Side-chain substitutions in a minibinder against an anti-anti-sigma factor

The starting design is a 68-residue minibinder with three helices, two of which lie against an anti-anti-sigma factor from Thermomonosporaceae. Every structure and outcome described here is computed, and none is measured.

Target sequence, possibly one domain of the protein: MTVWRTTGGEGGPDPGAREAPRYDIVEHDSALLRITAASGAPRVLLAGEVDVSNTAEVARALRAVQERASGDLHADLAGVEFMDVAGLRAFSEAARALHDRGGLLVLHGVPLHIERLFTLIGWHTTPGLEIHCPPPR

Starting binder sequence: MELTEEEKEKLKEYAMRMLIELMEDMEDEEQAREAIEVMKEFLKENGVDPEELKRKYYPFLAKRRRRQ

This is the structural model for those sequences.
Amino acid sequence: MTVWRTTGGEGGPDPGAREAPRYDIVEHDSALLRITAASGAPRVLLAGEVDVSNTAEVARALRAVQERASGDLHADLAGVEFMDVAGLRAFSEAARALHDRGGLLVLHGVPLHIERLFTLIGWHTTPGLEIHCPPPR
Amino acid sequence: MELTEEEKEKLKEYAMRMLIELMEDMEDEEQAREAIEVMKEFLKENGVDPEELKRKYYPFLAKRRRRQ
């Protein structure tokens, strides 16, 4: 019995197996940080650096998505190269606001050192916050 | 994982900013030491010498020891 009915090696086992959200709403676009949102889902994508100079824009973008959709909000941070404590605080505050409305803020692609710092300062237990590190692949 | 010299400098600046900001929110010296170790490990994992971080923070840490 062969386990390769799809003949492994032809484009691999994952060619478009997951449909990625389309991030076609620009919430913020600067040299330092780009924030885009999906039009049909409560998801945002951040790319660049998050610091005190742009945390207000992060908060505004998250609120705008919340106003368009209910339920859990997902933020993809895989493209965030740097984030300071102001950035951590902004996400913690947004999670608390979502918690008050019965939802979660789910952070995806959080760099390992950021997750360690969240844990160290106790903010990983912020009500409404869920943190996911990148998979080991 | 060979970073350019410019990238290494950016990581050192980042680690310094993080530690300064964290220490402003921390009153516990042990917690501050743990934060320093997290950032030192981060630098090592990225091929950056954490000794440069120690040079910038050593006078600051010495001042905190004297409060004991």

Along the binder's first helix, L11 and Y14 meet target F82, M18 and E21 lie against target D84, and D25 pairs with target R89. The second helix covers target H113, R116, L117 and L120, using residues from Q31 to F42. Each round makes substitutions in the running best, which at first is this design.

Round 1 combines E34→R and F60→Q. Binder E34 rests against target L120, while F60, on the third helix, has no lasting contact with the target. The pair is predicted to impair binding and is dropped. The variant cannot be placed reliably on the target. Reversing a charge near the helix that carries target R116 may be unfavorable, but losing the phenylalanine could also disturb the binder's fold.

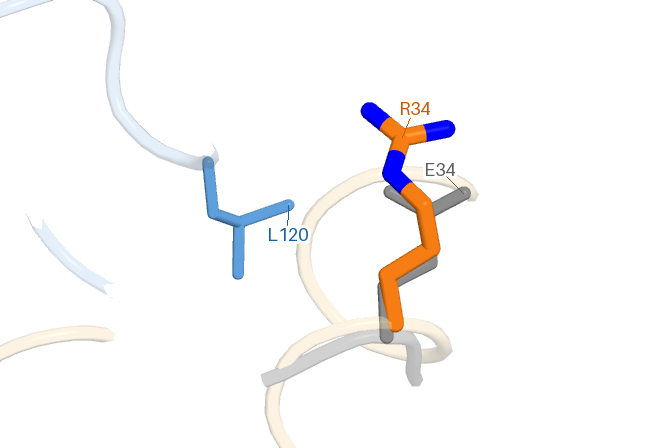
E34→R beside target L120, overlaid on the earlier pose, with the old side chain gray, the new one orange and target residues blue. Dashes in these pictures mark polar contacts in a single prediction; the discussion ignores those that don't recur across predictions.

Round 2 tries D25→N, Q31→M and E41→W. Binder D25 and E41 form salt bridges with target R89 and R116, respectively, and Q31 touches target L120 and hydrogen-bonds to its backbone. This set is predicted to be damaging, so the starting design stays. No dependable pose emerges. The new side chains cannot form salt bridges, and methionine cannot donate the hydrogen bond, so lost polar pairing is a plausible cause.

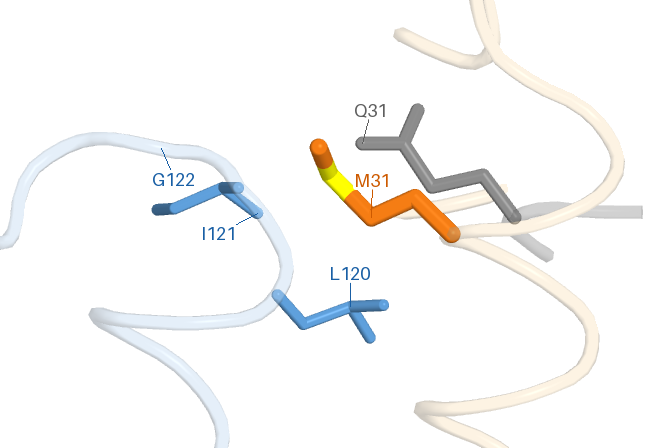
Q31→M overlaid on the earlier pose, with target L120, I121 and G122.

Round 3 makes one substitution, L22→W, where the leucine sits against target V85 and L117. Tryptophan is predicted to impair binding and is not kept. The binding geometry becomes uncertain. Both side chains are hydrophobic, which suggests that the large, rigid indole ring simply lacks room.

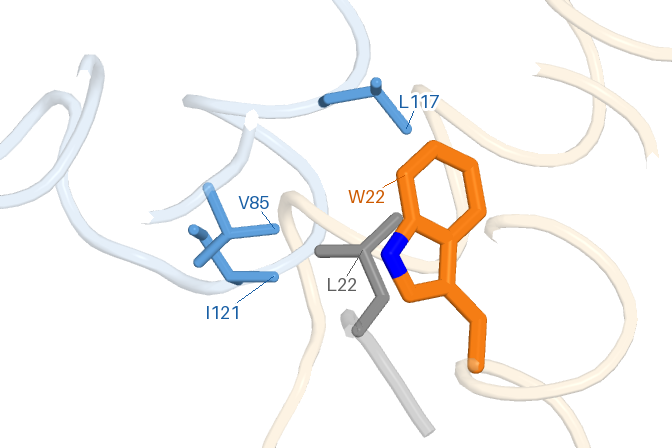
L22→W overlaid on the earlier pose, among target V85, L117 and I121.

In round 4, the substitutions are K10→E, E34→L and E45→L. Binder K10 grazes target F82, E34 leans on target L120, and E45 just reaches target R116. Together they are predicted to be damaging and are discarded. Without a trustworthy pose, the contacts offer no explanation, and any of these charge changes could be responsible.

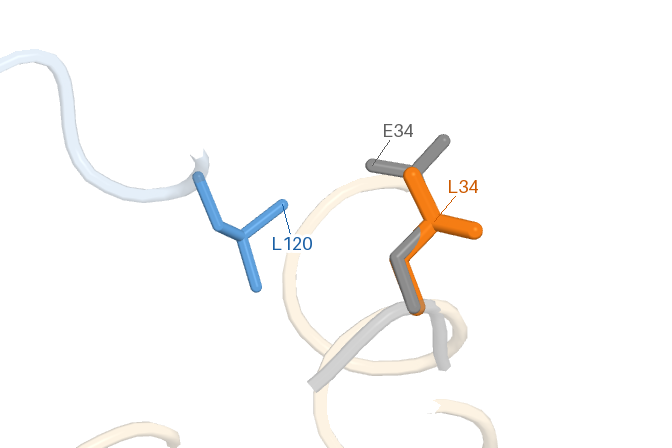
E34→L next to target L120, superimposed on the earlier pose.

Round 5 pairs Y14→L with M26→H. Binder Y14 nestles among target F82, M83 and H113, hydrogen-bonding to H113 and the M83 backbone, while M26 touches target L120 from a loop. The combination is predicted to impair binding, leaving the running best unchanged. Its placement is unresolved. Leucine lacks tyrosine's ring and hydroxyl, a likely cost, though a more polar residue at position 26 may also matter.

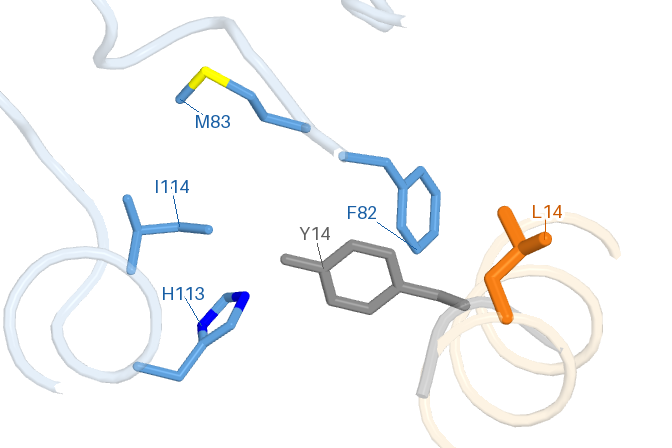
Y14→L overlaid on the earlier pose, with target F82, M83, H113 and I114.

Round 6 introduces E21→Q and D25→E. Binder E21 touches target D84 and V85 and hydrogen-bonds to the V85 backbone, which puts its negative charge close to that of D84. Binder D25 pairs with target R89. These substitutions are predicted to improve binding, and the variant becomes the running best.

Q21 keeps the packing and the backbone bond and adds a hydrogen bond to target D84. The longer E25 retains the salt bridge and reaches target W123, while binder M39 loses touch with target L117. An amide can donate a hydrogen bond to an acid that would repel a carboxylate, so relief of repulsion probably contributes, although neither substitution is tested alone.

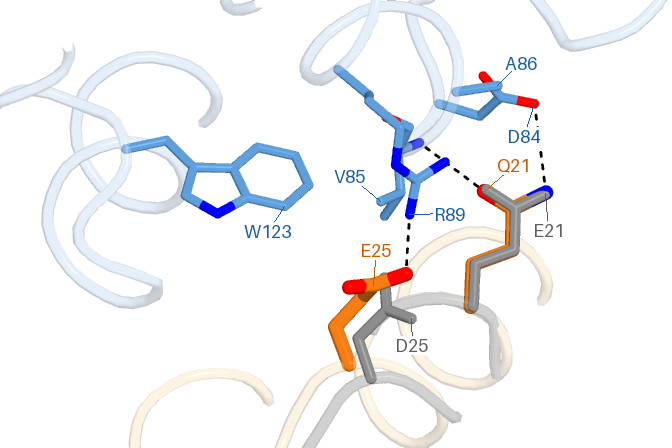
E21→Q and D25→E with target D84, V85, R89 and W123.

Round 7 brings M18→V, E27→G and R67→S. Binder M18 lies against target D84 and L117, and the other two make no persistent target contact. The set is predicted to be advantageous, and all three are carried forward.

V18 keeps both neighbors. Binder L22 trades target L117 for L120 and I121, and E25 also reaches I121. Meanwhile, the hydrogen bonds from binder Y14 to target H113 and from binder Q31 to the target L120 backbone disappear. A shorter side chain or a more flexible loop may let the binder settle differently, but their effects cannot be separated.

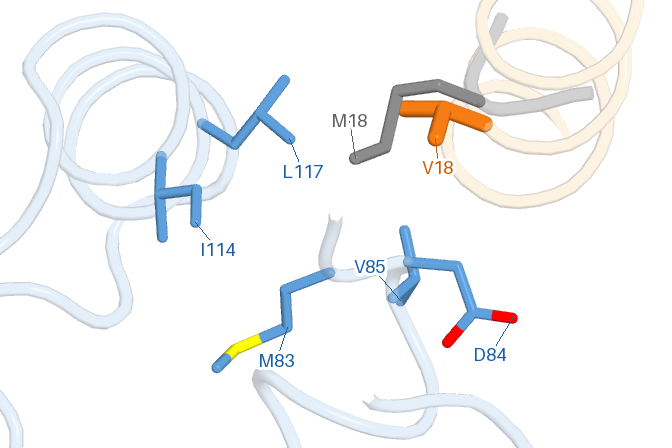
M18→V with target M83, D84, V85, I114 and L117.

Round 8 tests L11→I, Q21→L and E25→L. Binder L11 touches target F82, Q21 hydrogen-bonds to target D84 and V85, and E25 pairs with target R89 while contacting I121 and W123. The result is predicted to be severely damaging and is set aside. No convincing pose is found. Leucine side chains can supply neither the hydrogen bonds nor the salt bridge, which probably accounts for part of the loss.

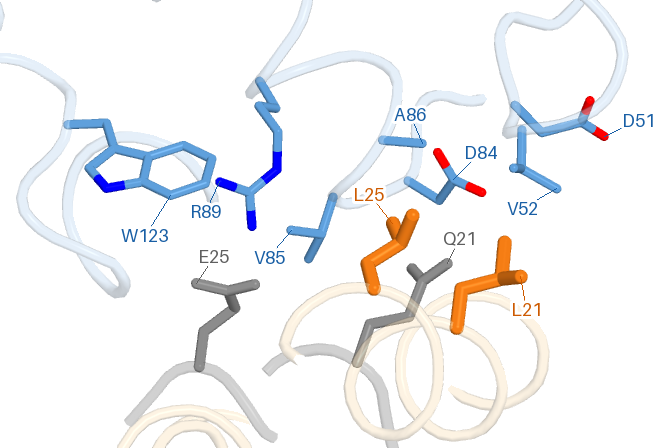
Q21→L and E25→L with target D84, V85, R89 and W123.

Round 9 consists of K10→R, Y14→I and F42→H. In the running best, K10 pairs with target E49 and touches F82. Binder Y14 contacts target F82, M83 and H113 and bonds to the M83 backbone, and binder F42 also meets H113. The changes are predicted to impair binding greatly, and none is retained. The variant has no well-defined placement, perhaps because it gives up both the tyrosine and the phenylalanine around target H113.

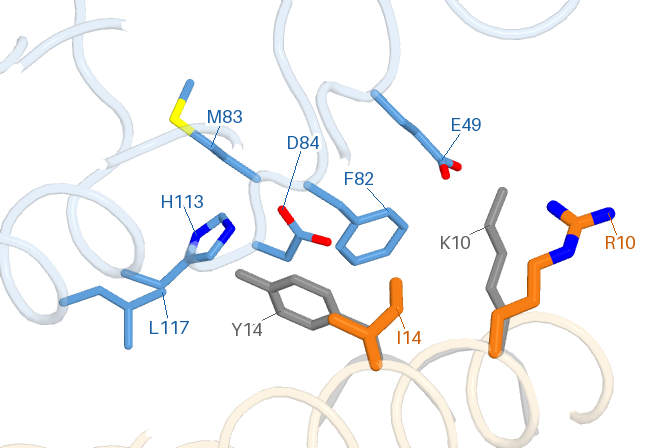
Y14→I and K10→R overlaid on the earlier pose, with target E49, F82, M83 and H113.

Round 10 makes R17→K, N46→R and R64→W. Binder R17 forms a salt bridge with target D84, whereas N46 and R64 have no regular partner on the target. This combination is predicted to improve binding and becomes the running best.

K17 lies against target D84 and pairs with both D51 and D84, and binder R46 hydrogen-bonds to target H113. W64 makes no lasting contact, and binder E25 loses target W123. The added polar contacts are a reasonable explanation, since a positive charge suits a site between two acids, but no single substitution can take the credit.

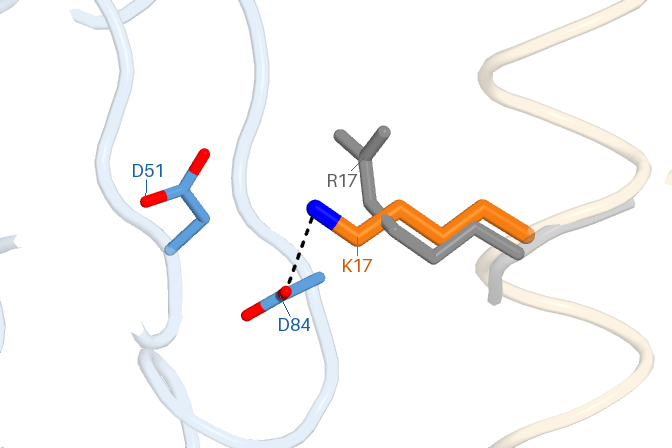
R17→K with target D51 and D84.

Round 11 couples K10→F with Y14→L. Binder K10 still engages target E49 and F82, and Y14 still sits among target F82, M83 and H113 with its bond to the M83 backbone. The pair is predicted to be highly damaging and is dropped.

F10 only brushes target E49, and L14 retains only target F82. Binder V18 and V38 gain contacts with target F82 and R116, respectively, but binder L11 leaves F82, and a salt bridge from binder E45 to R116 breaks. The new packing apparently cannot replace the lost charge pairs and the tyrosine's interactions.

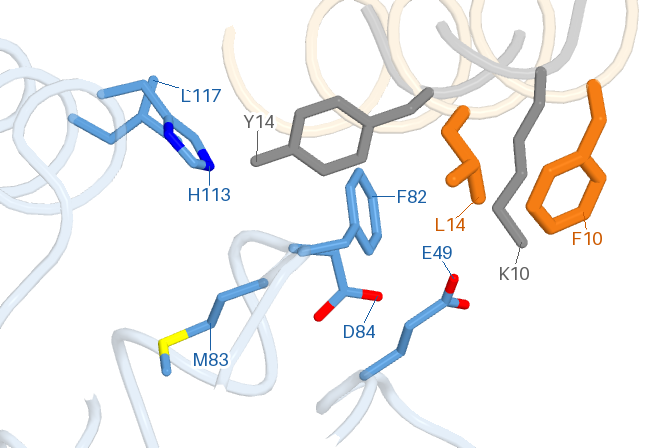
Y14→L and K10→F with target E49, F82, M83 and H113.

Round 12 tries L22→V alone. The leucine now contacts target V85, L120 and I121. Valine is predicted to be advantageous and joins the running best.

V22 itself only skims target V85 and L120. Elsewhere, binder M26, A35 and V38 gain contacts with target I121, L120 and H113, respectively. Binder E25 loses target I121, E45 loses its salt bridge to target R116, and R46 loses its hydrogen bond to target H113. A smaller side chain may allow neighboring surfaces to approach more closely, a reading that also fits the tryptophan result in round 3.

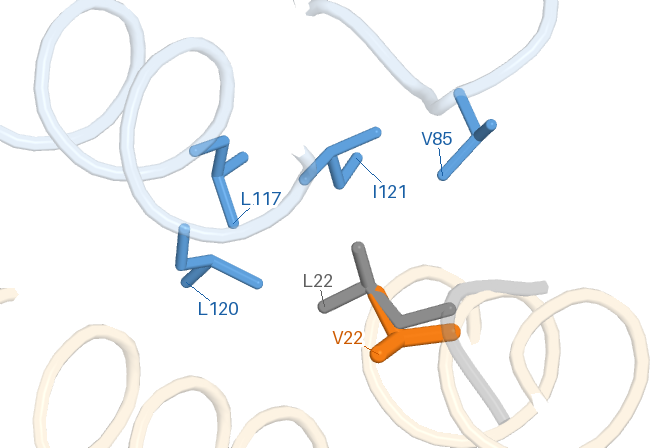
L22→V with target V85, L117, L120 and I121.

Round 13 applies Y14→D, A35→L and E41→G. Binder Y14 has its usual contacts and again hydrogen-bonds to target H113. A35 rests on target L120, and E41 makes only glancing contact with target R116. The set is predicted to impair binding severely and is not adopted. Its pose is uncertain. Aspartate would replace an aromatic ring with a charge near the target's acidic loop, leucine may crowd L120, and glycine may weaken the helix.

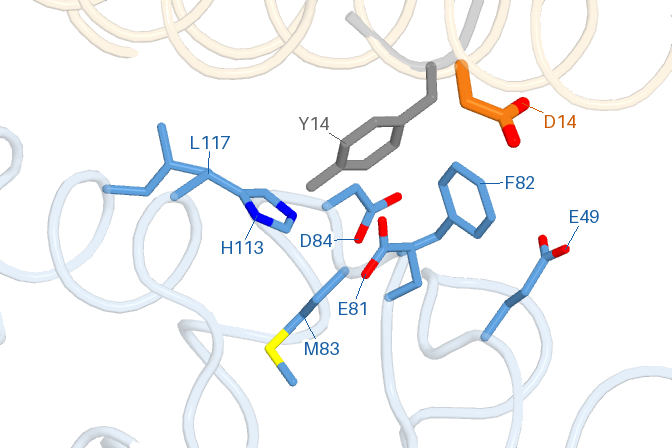
Y14→D overlaid on the earlier pose, with target E81, F82, M83, D84 and H113.

Round 14 isolates L11→I, at a leucine that touches target F82. The substitution is predicted to be damaging, so leucine stays. I11 still touches F82, and binder E25 regains target W123, so the contacts do not explain the result. Isoleucine branches closer to the backbone and may fit this helix less comfortably.

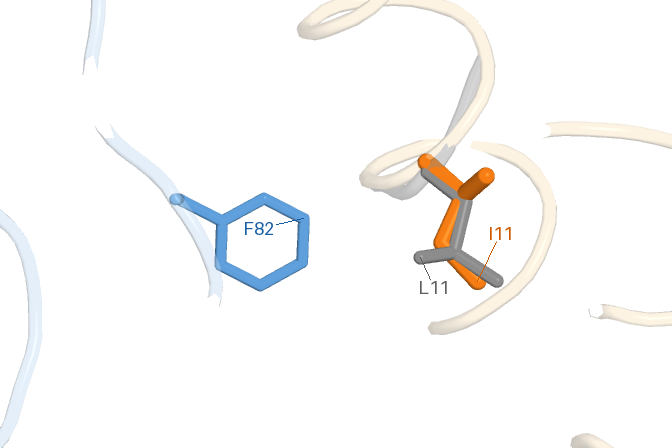
L11→I beside target F82.

Round 15 combines E34→F, A35→I and E41→W. Binder E34 and A35 both lie against target L120, while E41 scarcely reaches target R116. These changes are predicted to be very damaging and are discarded. No reliable pose is obtained. All three add bulk to the second helix, which may prevent a close approach to the target.

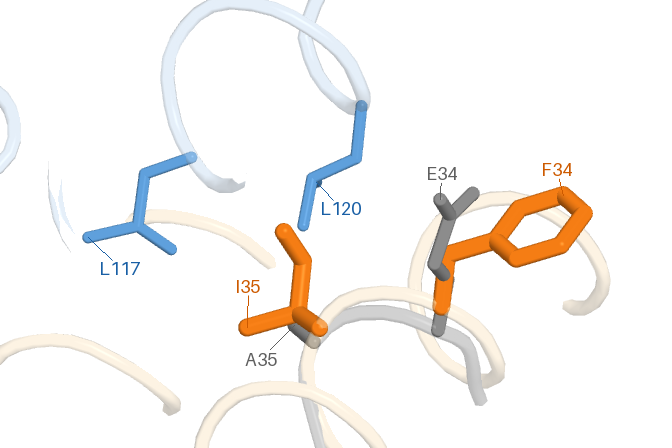
E34→F and A35→I overlaid on the earlier pose, with target L117 and L120.

Round 16 joins L11→I to R66→A. Binder L11 contacts target F82, and R66 has no consistent target contact. The pair is predicted to impair binding, and the running best stands. I11 keeps F82 and A66 gains no partner, so the contacts give no reason, though the outcome agrees with round 14.

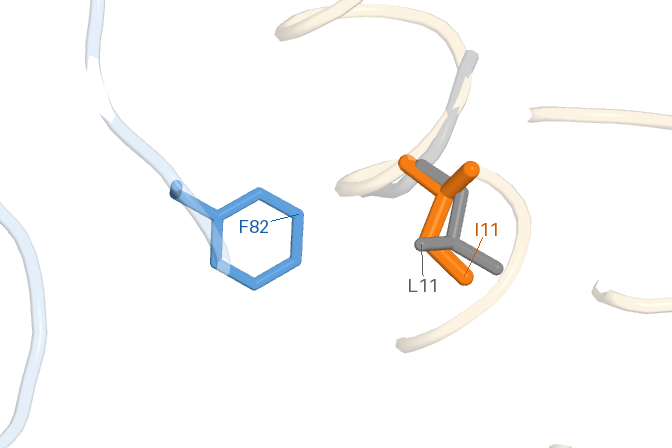
L11→I with target F82.

The overall best is the design from round 12, which carries R17→K, M18→V, E21→Q, L22→V, D25→E, E27→G, N46→R, R64→W and R67→S. It is predicted to bind far better than the starting design, and its interface is modelled with confidence.

Final binder sequence: MELTEEEKEKLKEYAMKVLIQVMEEMGDEEQAREAIEVMKEFLKERGVDPEELKRKYYPFLAKWRRSQ

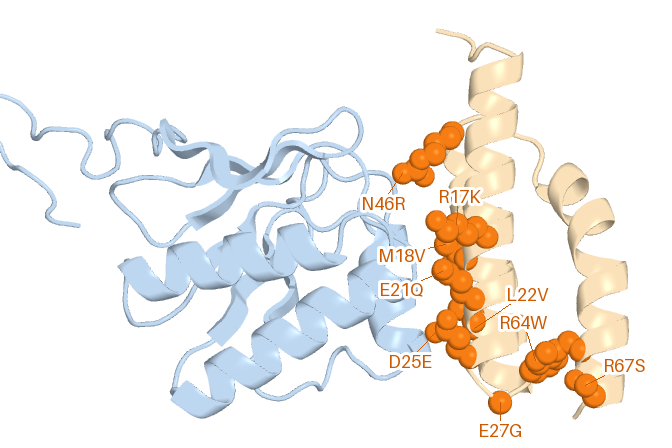
The whole final complex, with the target pale blue, the binder pale orange and side chains that differ from the start as orange spheres.

Against this target, the predictions favor a first helix that matches the polar groups around target F82 to R89. Binder Y14 offers a ring to target F82, M83 and H113 and hydrogen-bonds to the latter two, with leucine preferred over isoleucine nearby at position 11. Lysines at binder positions 10 and 17 meet target acids, E49 for the first and D51 and D84 for the second. A neutral amide at position 21 suits target D84 and the V85 backbone, and an acid at 25 suits target R89.

Toward target L117, L120 and I121, the favored binder side chains are mostly compact and hydrophobic: V18, V22, A35 and V38, joined by the longer M26. Binder Q31 and E34 also engage target L120, F42 covers target F82 and H113, and R46 ends up paired with target E81. The predictions argue most directly against tryptophan at 22 and isoleucine at 11. From combined substitutions, and so less certainly, they also discourage replacing Y14, making positions 10, 21 and 25 hydrophobic, and adding bulk at 34, 35 and 41.